Student: What is the target, and where does the binder sit on it?

Tutor: It is eL18, a large ribosomal subunit protein from an unclassified Candidatus Micrarchaeota archaeon. The site spans several helices and the strands and loops beside them, mixing charged and nonpolar side chains.

Student: Here is the target sequence, possibly a single domain: MVKKGPENIQTRKLAANLEATGRKNKSGLWERVASILNKPSRSRCEVNLDRLDKITKEGDTAVVAGKILGNGALTHKLTIAYWKASASALEKIKASGSKAMTLAEMAEKNPKGSKTILVK

And here is the starting nanobody: QVQLVESGGGLVQAGGSLRLSCAASGSDFDLLNFGWYRQAPGKQRELVAAIDTDGGTNYADSVKGRFTLSRDNAKNTVYLQMNSLKPEDTAVYYCNVMTSRDYWGQGTQVTVSS

Structure prediction before any mutation:
Amino acid sequence: MVKKGPENIQTRKLAANLEATGRKNKSGLWERVASILNKPSRSRCEVNLDRLDKITKEGDTAVVAGKILGNGALTHKLTIAYWKASASALEKIKASGSKAMTLAEMAEKNPKGSKTILVK
Amino acid sequence: QVQLVESGGGLVQAGGSLRLSCAASGSDFDLLNFGWYRQAPGKQRELVAAIDTDGGTNYADSVKGRFTLSRDNAKNTVYLQMNSLKPEDTAVYYCNVMTSRDYWGQGTQVTVSS
């Protein structure tokens, strides 16, 4: 059963906004992120900082269609957009000099989704 | 855009308590992470406590066991309960949305007298 409450409603609104952004701007990235967010939450990735660090390089922009967990560290600076992040993950991201923002904020700044790495 | 208003600061004697509030408006509060930072005179701004969207918290070692961070999504407000206050807790306390950009409040002064 899908859990009901404000959190689920806000995630549905986010997904709808990203889908609209993707269609308006012909962005496969945002349509794909919206598709992932419309699935049950257990289908969304949970990625630790160690994995995020491994698959990225200095200066990359990562779009995480899921939750960032705090195990490990970042060894280079990233720009990261995410659905959710644990408090410990956000502390480590900020301490590394990386930028963290919501998926909605990234879609406003980069509506085409150009030059991003999708992490699912 | 998110607007943040801090309140609850003041003058208190060592051992006392204060509760700081951060009222947020604008964006989707339920999807945002929040942190309290502080800046003492002559020092850099430091993270004191952070809370994620699921209510998970993280605290600086210097405040663990004394400060409690909570959020009330119905009221779009984040609270920092500060107990057993020490003179070294004296600082301007700032609420921040933990994103890439400067959604800072104006700050609220906490002064702990010895």

Tutor: Numbering runs sequentially along each chain, without an antibody scheme. Every structure and outcome here is a model's prediction, plausible but never checked by measurement. Each design edits the reference, meaning the best design so far, and is compared with it.

Student: What does Asp30→Ser in the binder's CDR1 do?

Tutor: The starting nanobody has no reliable placement, so Asp30 has no known partner. The edit is expected to help, and this design becomes the reference. Ser30 lightly touches the target's Glu7 and Gln10, so removing a negative charge near Glu7 probably relieves repulsion.

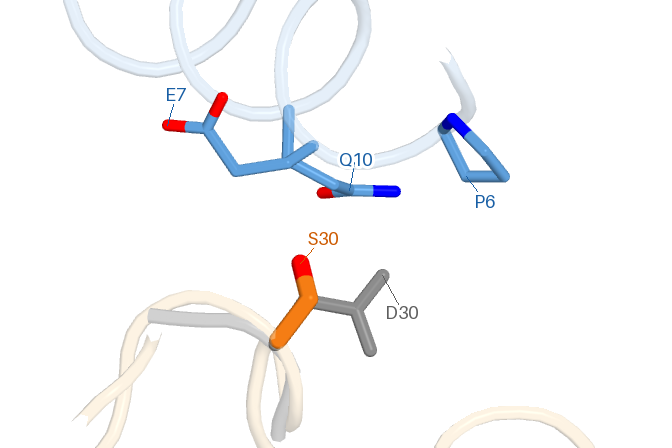
Asp30→Ser near the target's Pro6, Glu7 and Gln10, with the old side chain gray, the new one orange and target residues blue. The close-ups each come from a single predicted structure, whose polar contacts are dashed; the text counts only contacts that most of the models share.

Student: What about Leu31→Asn, Asn33→Pro and Asp52→Gly together?

Tutor: Leu31 rests on the target's Gln10. Asn33 hydrogen-bonds to Tyr82 and meets Leu90, while Asp52 lies against Ser86 and Ala87, bonding to the latter's backbone. This design underperforms badly in silico, and its placement becomes uncertain. Proline and glycine cannot make those side-chain hydrogen bonds, but no single edit can be blamed.

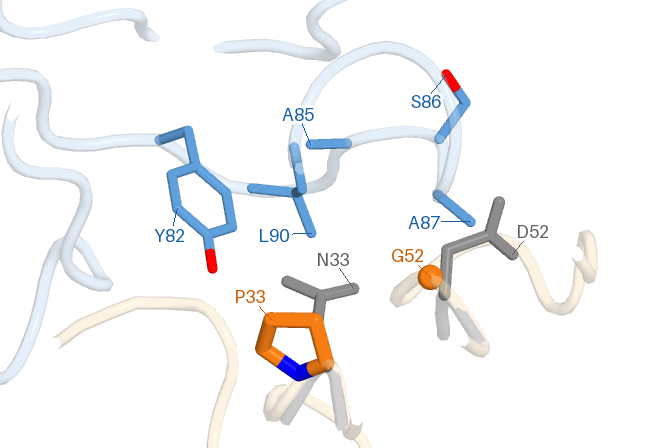
Asp52→Gly and Asn33→Pro, with the target's Tyr82, Ser86, Ala87 and Leu90.

Student: And Thr57→Met, in CDR2?

Tutor: Thr57 only grazes the target's Ala87. The edit is expected to hurt, leaving no dependable pose. So light a contact does not explain the loss.

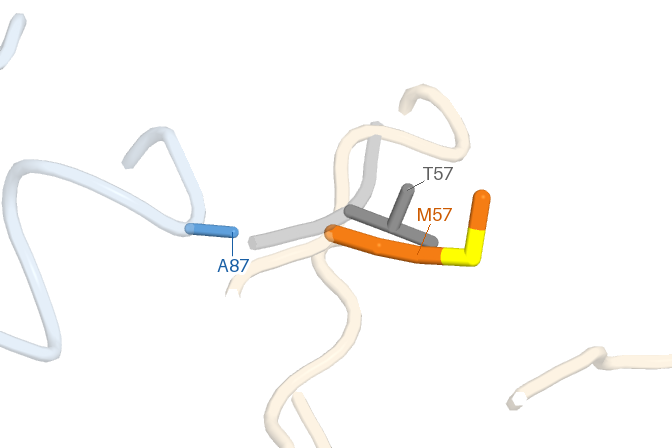
Thr57→Met beside the target's Ala87.

Student: How does Met98→Leu fare in CDR3?

Tutor: Met98 lies against the target's Leu90 and Lys94. With leucine, the design falls far behind in silico and cannot be placed with confidence. Both side chains are nonpolar, so the shorter, branched shape may be the trouble.

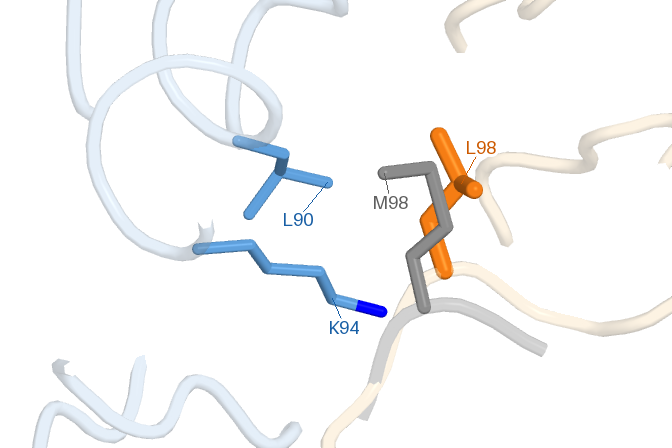
Met98→Leu with the target's Leu90 and Lys94.

Student: Next door, what does Thr99→His do?

Tutor: Thr99 touches the target's Met101. Histidine outperforms it in silico and joins the reference. His99 hydrogen-bonds to the backbone of the target's Leu90 and nestles against Leu90, Ile93, Lys94 and Ala100. The ring probably covers more of this surface while still offering a polar atom. The binder's Asp28 also gains a hydrogen bond to the target's Gln10.

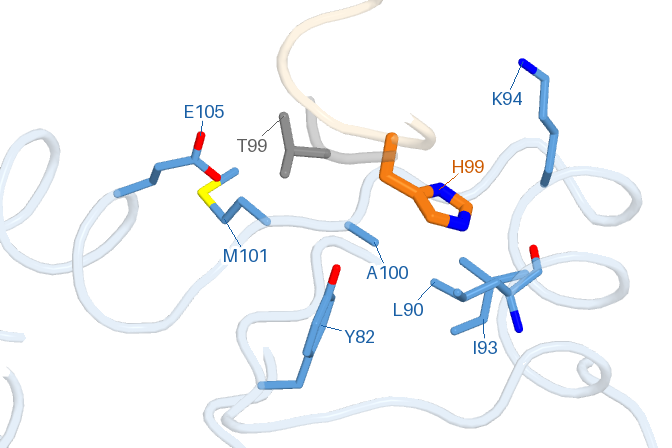
Thr99→His among the target's Tyr82, Leu90, Ile93, Lys94, Ala100 and Met101.

Student: What happens with Met98→Gln?

Tutor: In this reference, Met98 leans on the target's Leu90. Glutamine alone is expected to hurt greatly, and the model no longer settles on a pose. With the surrounding residues as they are, a polar amide may be a poor replacement for that nonpolar contact.

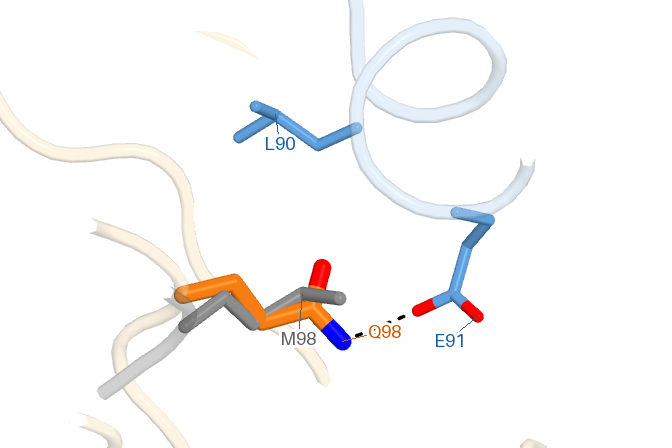
Met98→Gln near the target's Leu90 and Glu91.

Student: And Asp54→Gly, in CDR2?

Tutor: Asp54 forms salt bridges with the target's Lys67 and Lys84, though it also sits near the like-charged Glu7. The design underperforms severely in silico, with no trustworthy placement. Attraction to the lysines probably outweighs any repulsion from Glu7, and glycine may loosen the loop too.

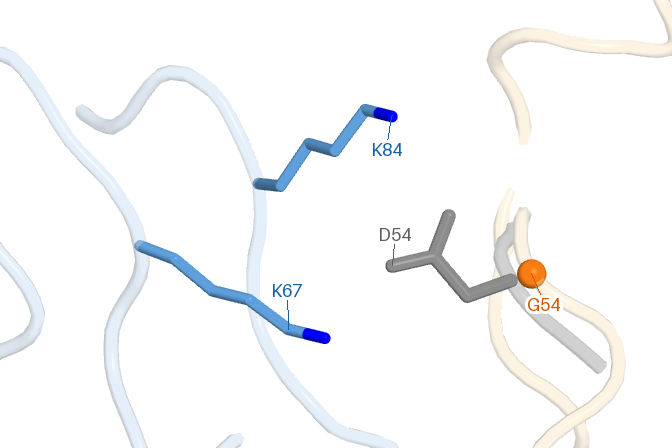
Asp54→Gly with the target's Lys67 and Lys84.

Student: What about Ser100→Met?

Tutor: Ser100 hydrogen-bonds to the target's Glu105, touches Met101 and pairs backbone to backbone with Ala100. This edit is expected to hurt. Methionine keeps the backbone pairing and the Met101 contact, and reaches Lys109, but loses the bond to Glu105. In this pose, the hydroxyl seems worth more than the added packing.

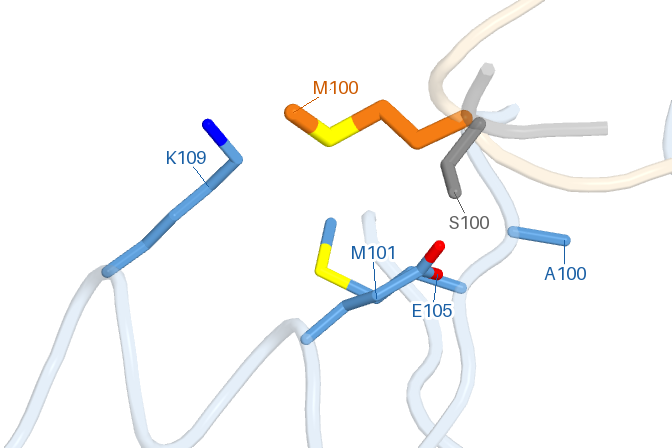
Ser100→Met with the target's Ala100, Met101, Glu105 and Lys109.

Student: Suppose CDR2 takes Ile51→Val, Thr53→Ser and Asp54→His?

Tutor: Ile51 brushes the target's Ala87, Thr53 brushes Glu7 and Lys84, and Asp54 pairs with Lys67 and Lys84. Together the edits are expected to hurt badly, and no clear pose emerges. Losing the negative charge would fit the Asp54→Gly result, although the other edits may contribute.

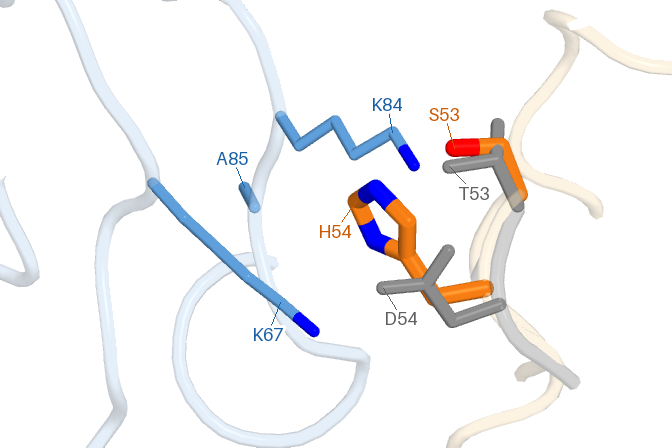
Asp54→His and Thr53→Ser laid onto the reference pose, with the target's Lys67, Lys84 and Ala85.

Student: How about Leu31→Tyr, Ile51→Ser and Asp52→Glu?

Tutor: Leu31 meets the target's Gln10, Ile51 skims Ala87, and Asp52 fits against Ser86 and Ala87 with a hydrogen bond to the Ala87 backbone. In silico this combination underperforms by a wide margin, and its position is unresolved. Glutamate keeps the charge but may overreach; tyrosine's bulk or the loss of isoleucine could equally be responsible.

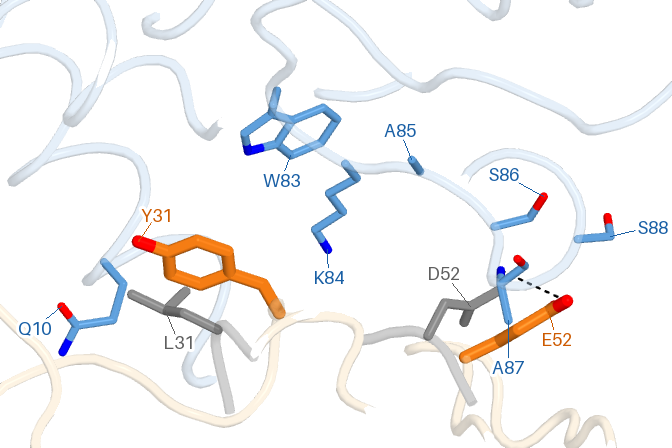
Asp52→Glu and Leu31→Tyr, with the target's Gln10, Ser86 and Ala87.

Student: What does Asp28→Leu do in CDR1?

Tutor: Asp28 hydrogen-bonds to the target's Gln10. Leucine on its own is expected to hurt considerably. It rests against Gln10, the backbones of the binder's Phe29 and Ser30 bond to that same residue, and Ser30 presses on Glu7. Meanwhile, the binder's Asn58 loses touch with the target's Ala87 and Ser88. CDR1 may gain at the expense of CDR2, though the contacts hardly explain so large a drop.

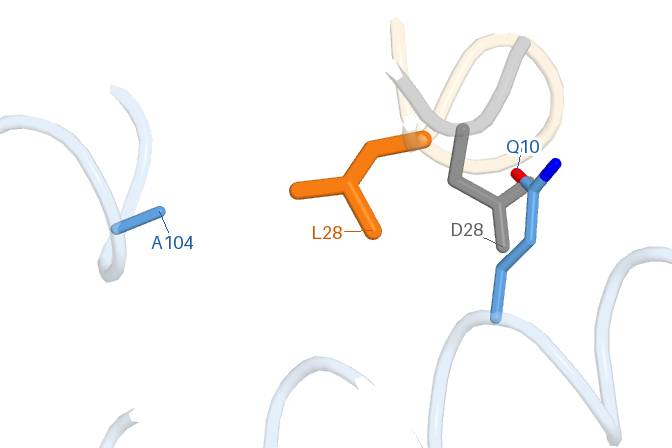
Asp28→Leu near the target's Gln10 and Ala104, with the old binder laid onto the new pose.

Student: And Arg101→Lys?

Tutor: The binder's Arg101 makes salt bridges with the target's Glu105 and Glu108. The two designs perform about equally in silico, so arginine stays. Lysine holds no consistent contact with the target, which suggests those bridges add little. Exposed charge pairs often do, because water competes for them.

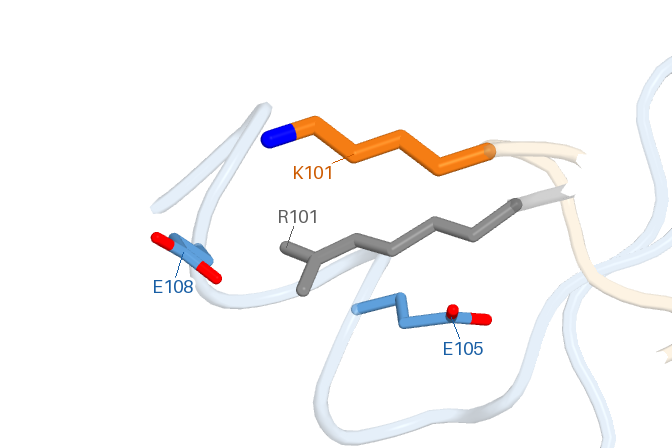
Arg101→Lys with the target's Glu105 and Glu108.

Student: What comes of Asp52→Ile, Asp54→Asn and Thr57→Ile?

Tutor: Asp52 sits on the target's Ser86 and Ala87, Asp54 bridges Lys67 and Lys84, and Thr57 is just within reach of Ala87. The set is expected to hurt heavily, and the model cannot place the binder reliably. Stripping both negative charges from a loop facing lysines is a likely cause, though these edits are not separated.

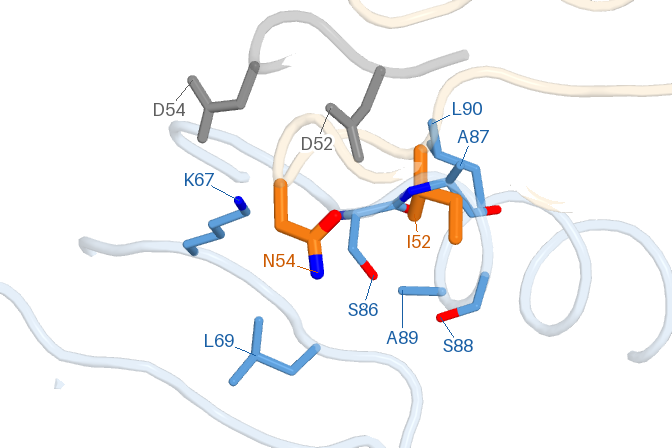
Asp52→Ile and Asp54→Asn laid onto the reference pose, near the target's Lys67, Ser86 and Ala87.

Student: What about Ile51→Tyr alone?

Tutor: Ile51 has only a glancing contact with the target's Ala87. Tyrosine underperforms sharply in silico, with no convincing pose. The contact does not account for that. This position usually points into a nanobody's core, so a large ring might distort CDR2.

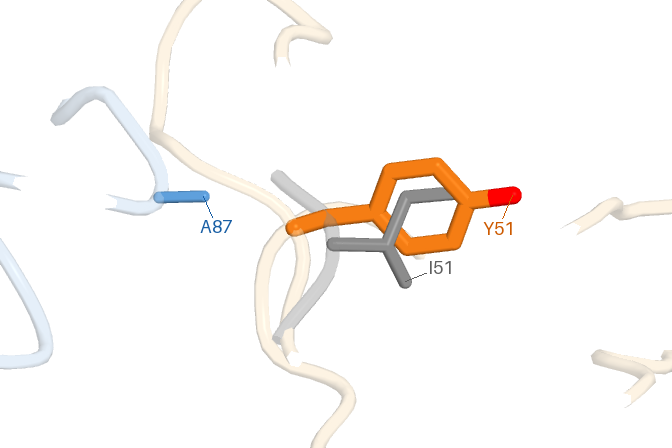
Ile51→Tyr laid onto the reference pose, beside the target's Ala87.

Student: And if Asp28→Leu, Met98→Gln and Ser100→Met are combined?

Tutor: In the reference, Asp28 bonds to the target's Gln10, Met98 rests on Leu90, and Ser100 engages Ala100, Met101 and Glu105. The combination outperforms it in silico and replaces it, although each edit is expected to hurt alone.

The pose shifts. Gln98 hydrogen-bonds to the target's Glu91 and the Ala87 backbone while lying against Ala87 and Leu90. Leu28 rests on Gln10, and Met100 merely skims Glu105. The binder's Ser30 gains hydrogen bonds to Gln10, and Leu31 reaches Leu14. In exchange, its Asn33 loses the bond to Tyr82, and Asn58 lets go of Ser88 and Glu91. The shift probably gives glutamine's amide the partners it needs, but the credit belongs to the edits together.

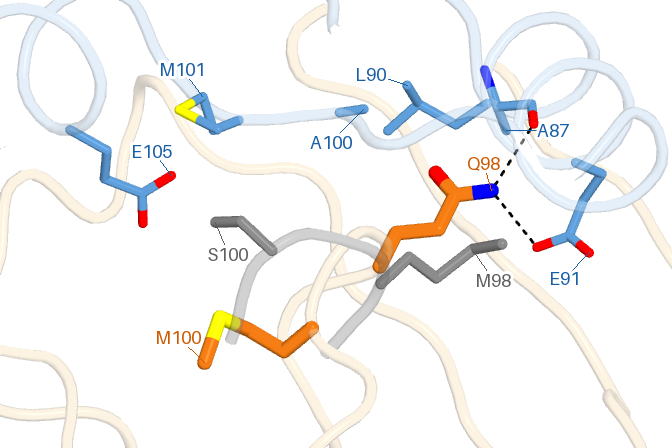
Met98→Gln and Ser100→Met, with the target's Ala87, Leu90, Glu91, Met101 and Glu105.

Student: What does Leu28→Trp do from there?

Tutor: Leu28 lies against the target's Gln10. Tryptophan is expected to help, and it is kept. It spreads across Gln10, Lys13 and Leu14, so the broad ring likely covers helix surface that leucine cannot reach. The binder's Phe29 backbone bonds to Gln10, and His99 now touches Tyr82. Asp52 trades its Ala87 contacts for a salt bridge with the target's Lys67.

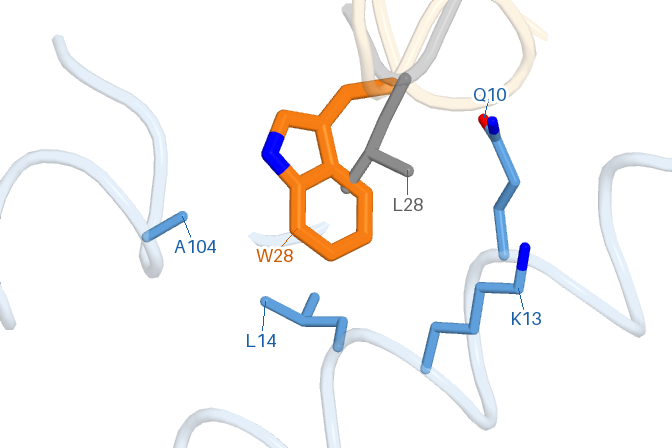
Leu28→Trp with the target's Gln10, Lys13, Leu14 and Ala104.

Student: Which design is best overall?

Tutor: That one, carrying Asp28→Trp, Asp30→Ser, Met98→Gln, Thr99→His and Ser100→Met. It far outperforms the start in silico, and its predicted interface is confident.

Its sequence is: QVQLVESGGGLVQAGGSLRLSCAASGSWFSLLNFGWYRQAPGKQRELVAAIDTDGGTNYADSVKGRFTLSRDNAKNTVYLQMNSLKPEDTAVYYCNVQHMRDYWGQGTQVTVSS

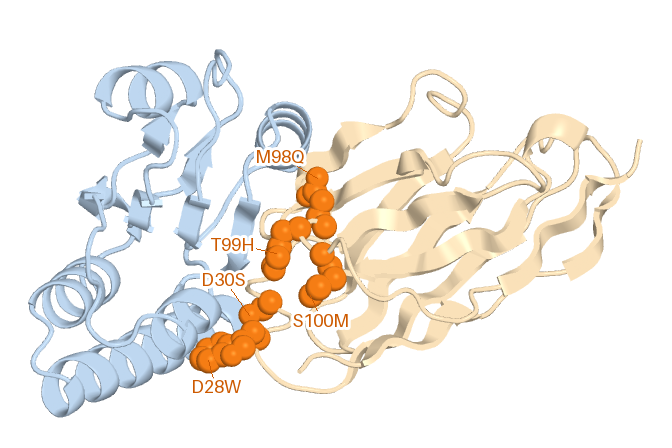
The final complex, with the target pale blue, the binder pale orange and side chains that differ from the start as orange spheres.

Student: So what does this target want from a binder?

Tutor: In CDR1, the predictions favor a broad aromatic at position 28 against the target's Gln10, Lys13 and Leu14. They favor a small, neutral hydrogen bonder at 30, near Glu7 and Gln10, with Leu31 packing alongside.

In CDR2, they favor keeping Asp52 and Asp54 opposite the target's Lys67 and Lys84, with the clearest evidence for Asp54. Ile51 and Thr57 are also best retained, despite their light contacts.

In CDR3, they favor histidine at 99, whose ring ends up against the target's Tyr82, Ala100 and Met101 and bonds to Tyr82 and Glu105. Position 98 suits a long, unbranched side chain beside Leu90: methionine in the earlier pose, or glutamine bonding to Glu91 when positions 28 and 100 change with it. From the framework, Tyr37 bonds to the target's Lys94 and Leu47 rests on Glu91.

They argue against an acid at 30, losing the charge at 54, a bulky ring at 51, leucine at 98, and making the edits at 28, 98 and 100 singly in the earlier pose.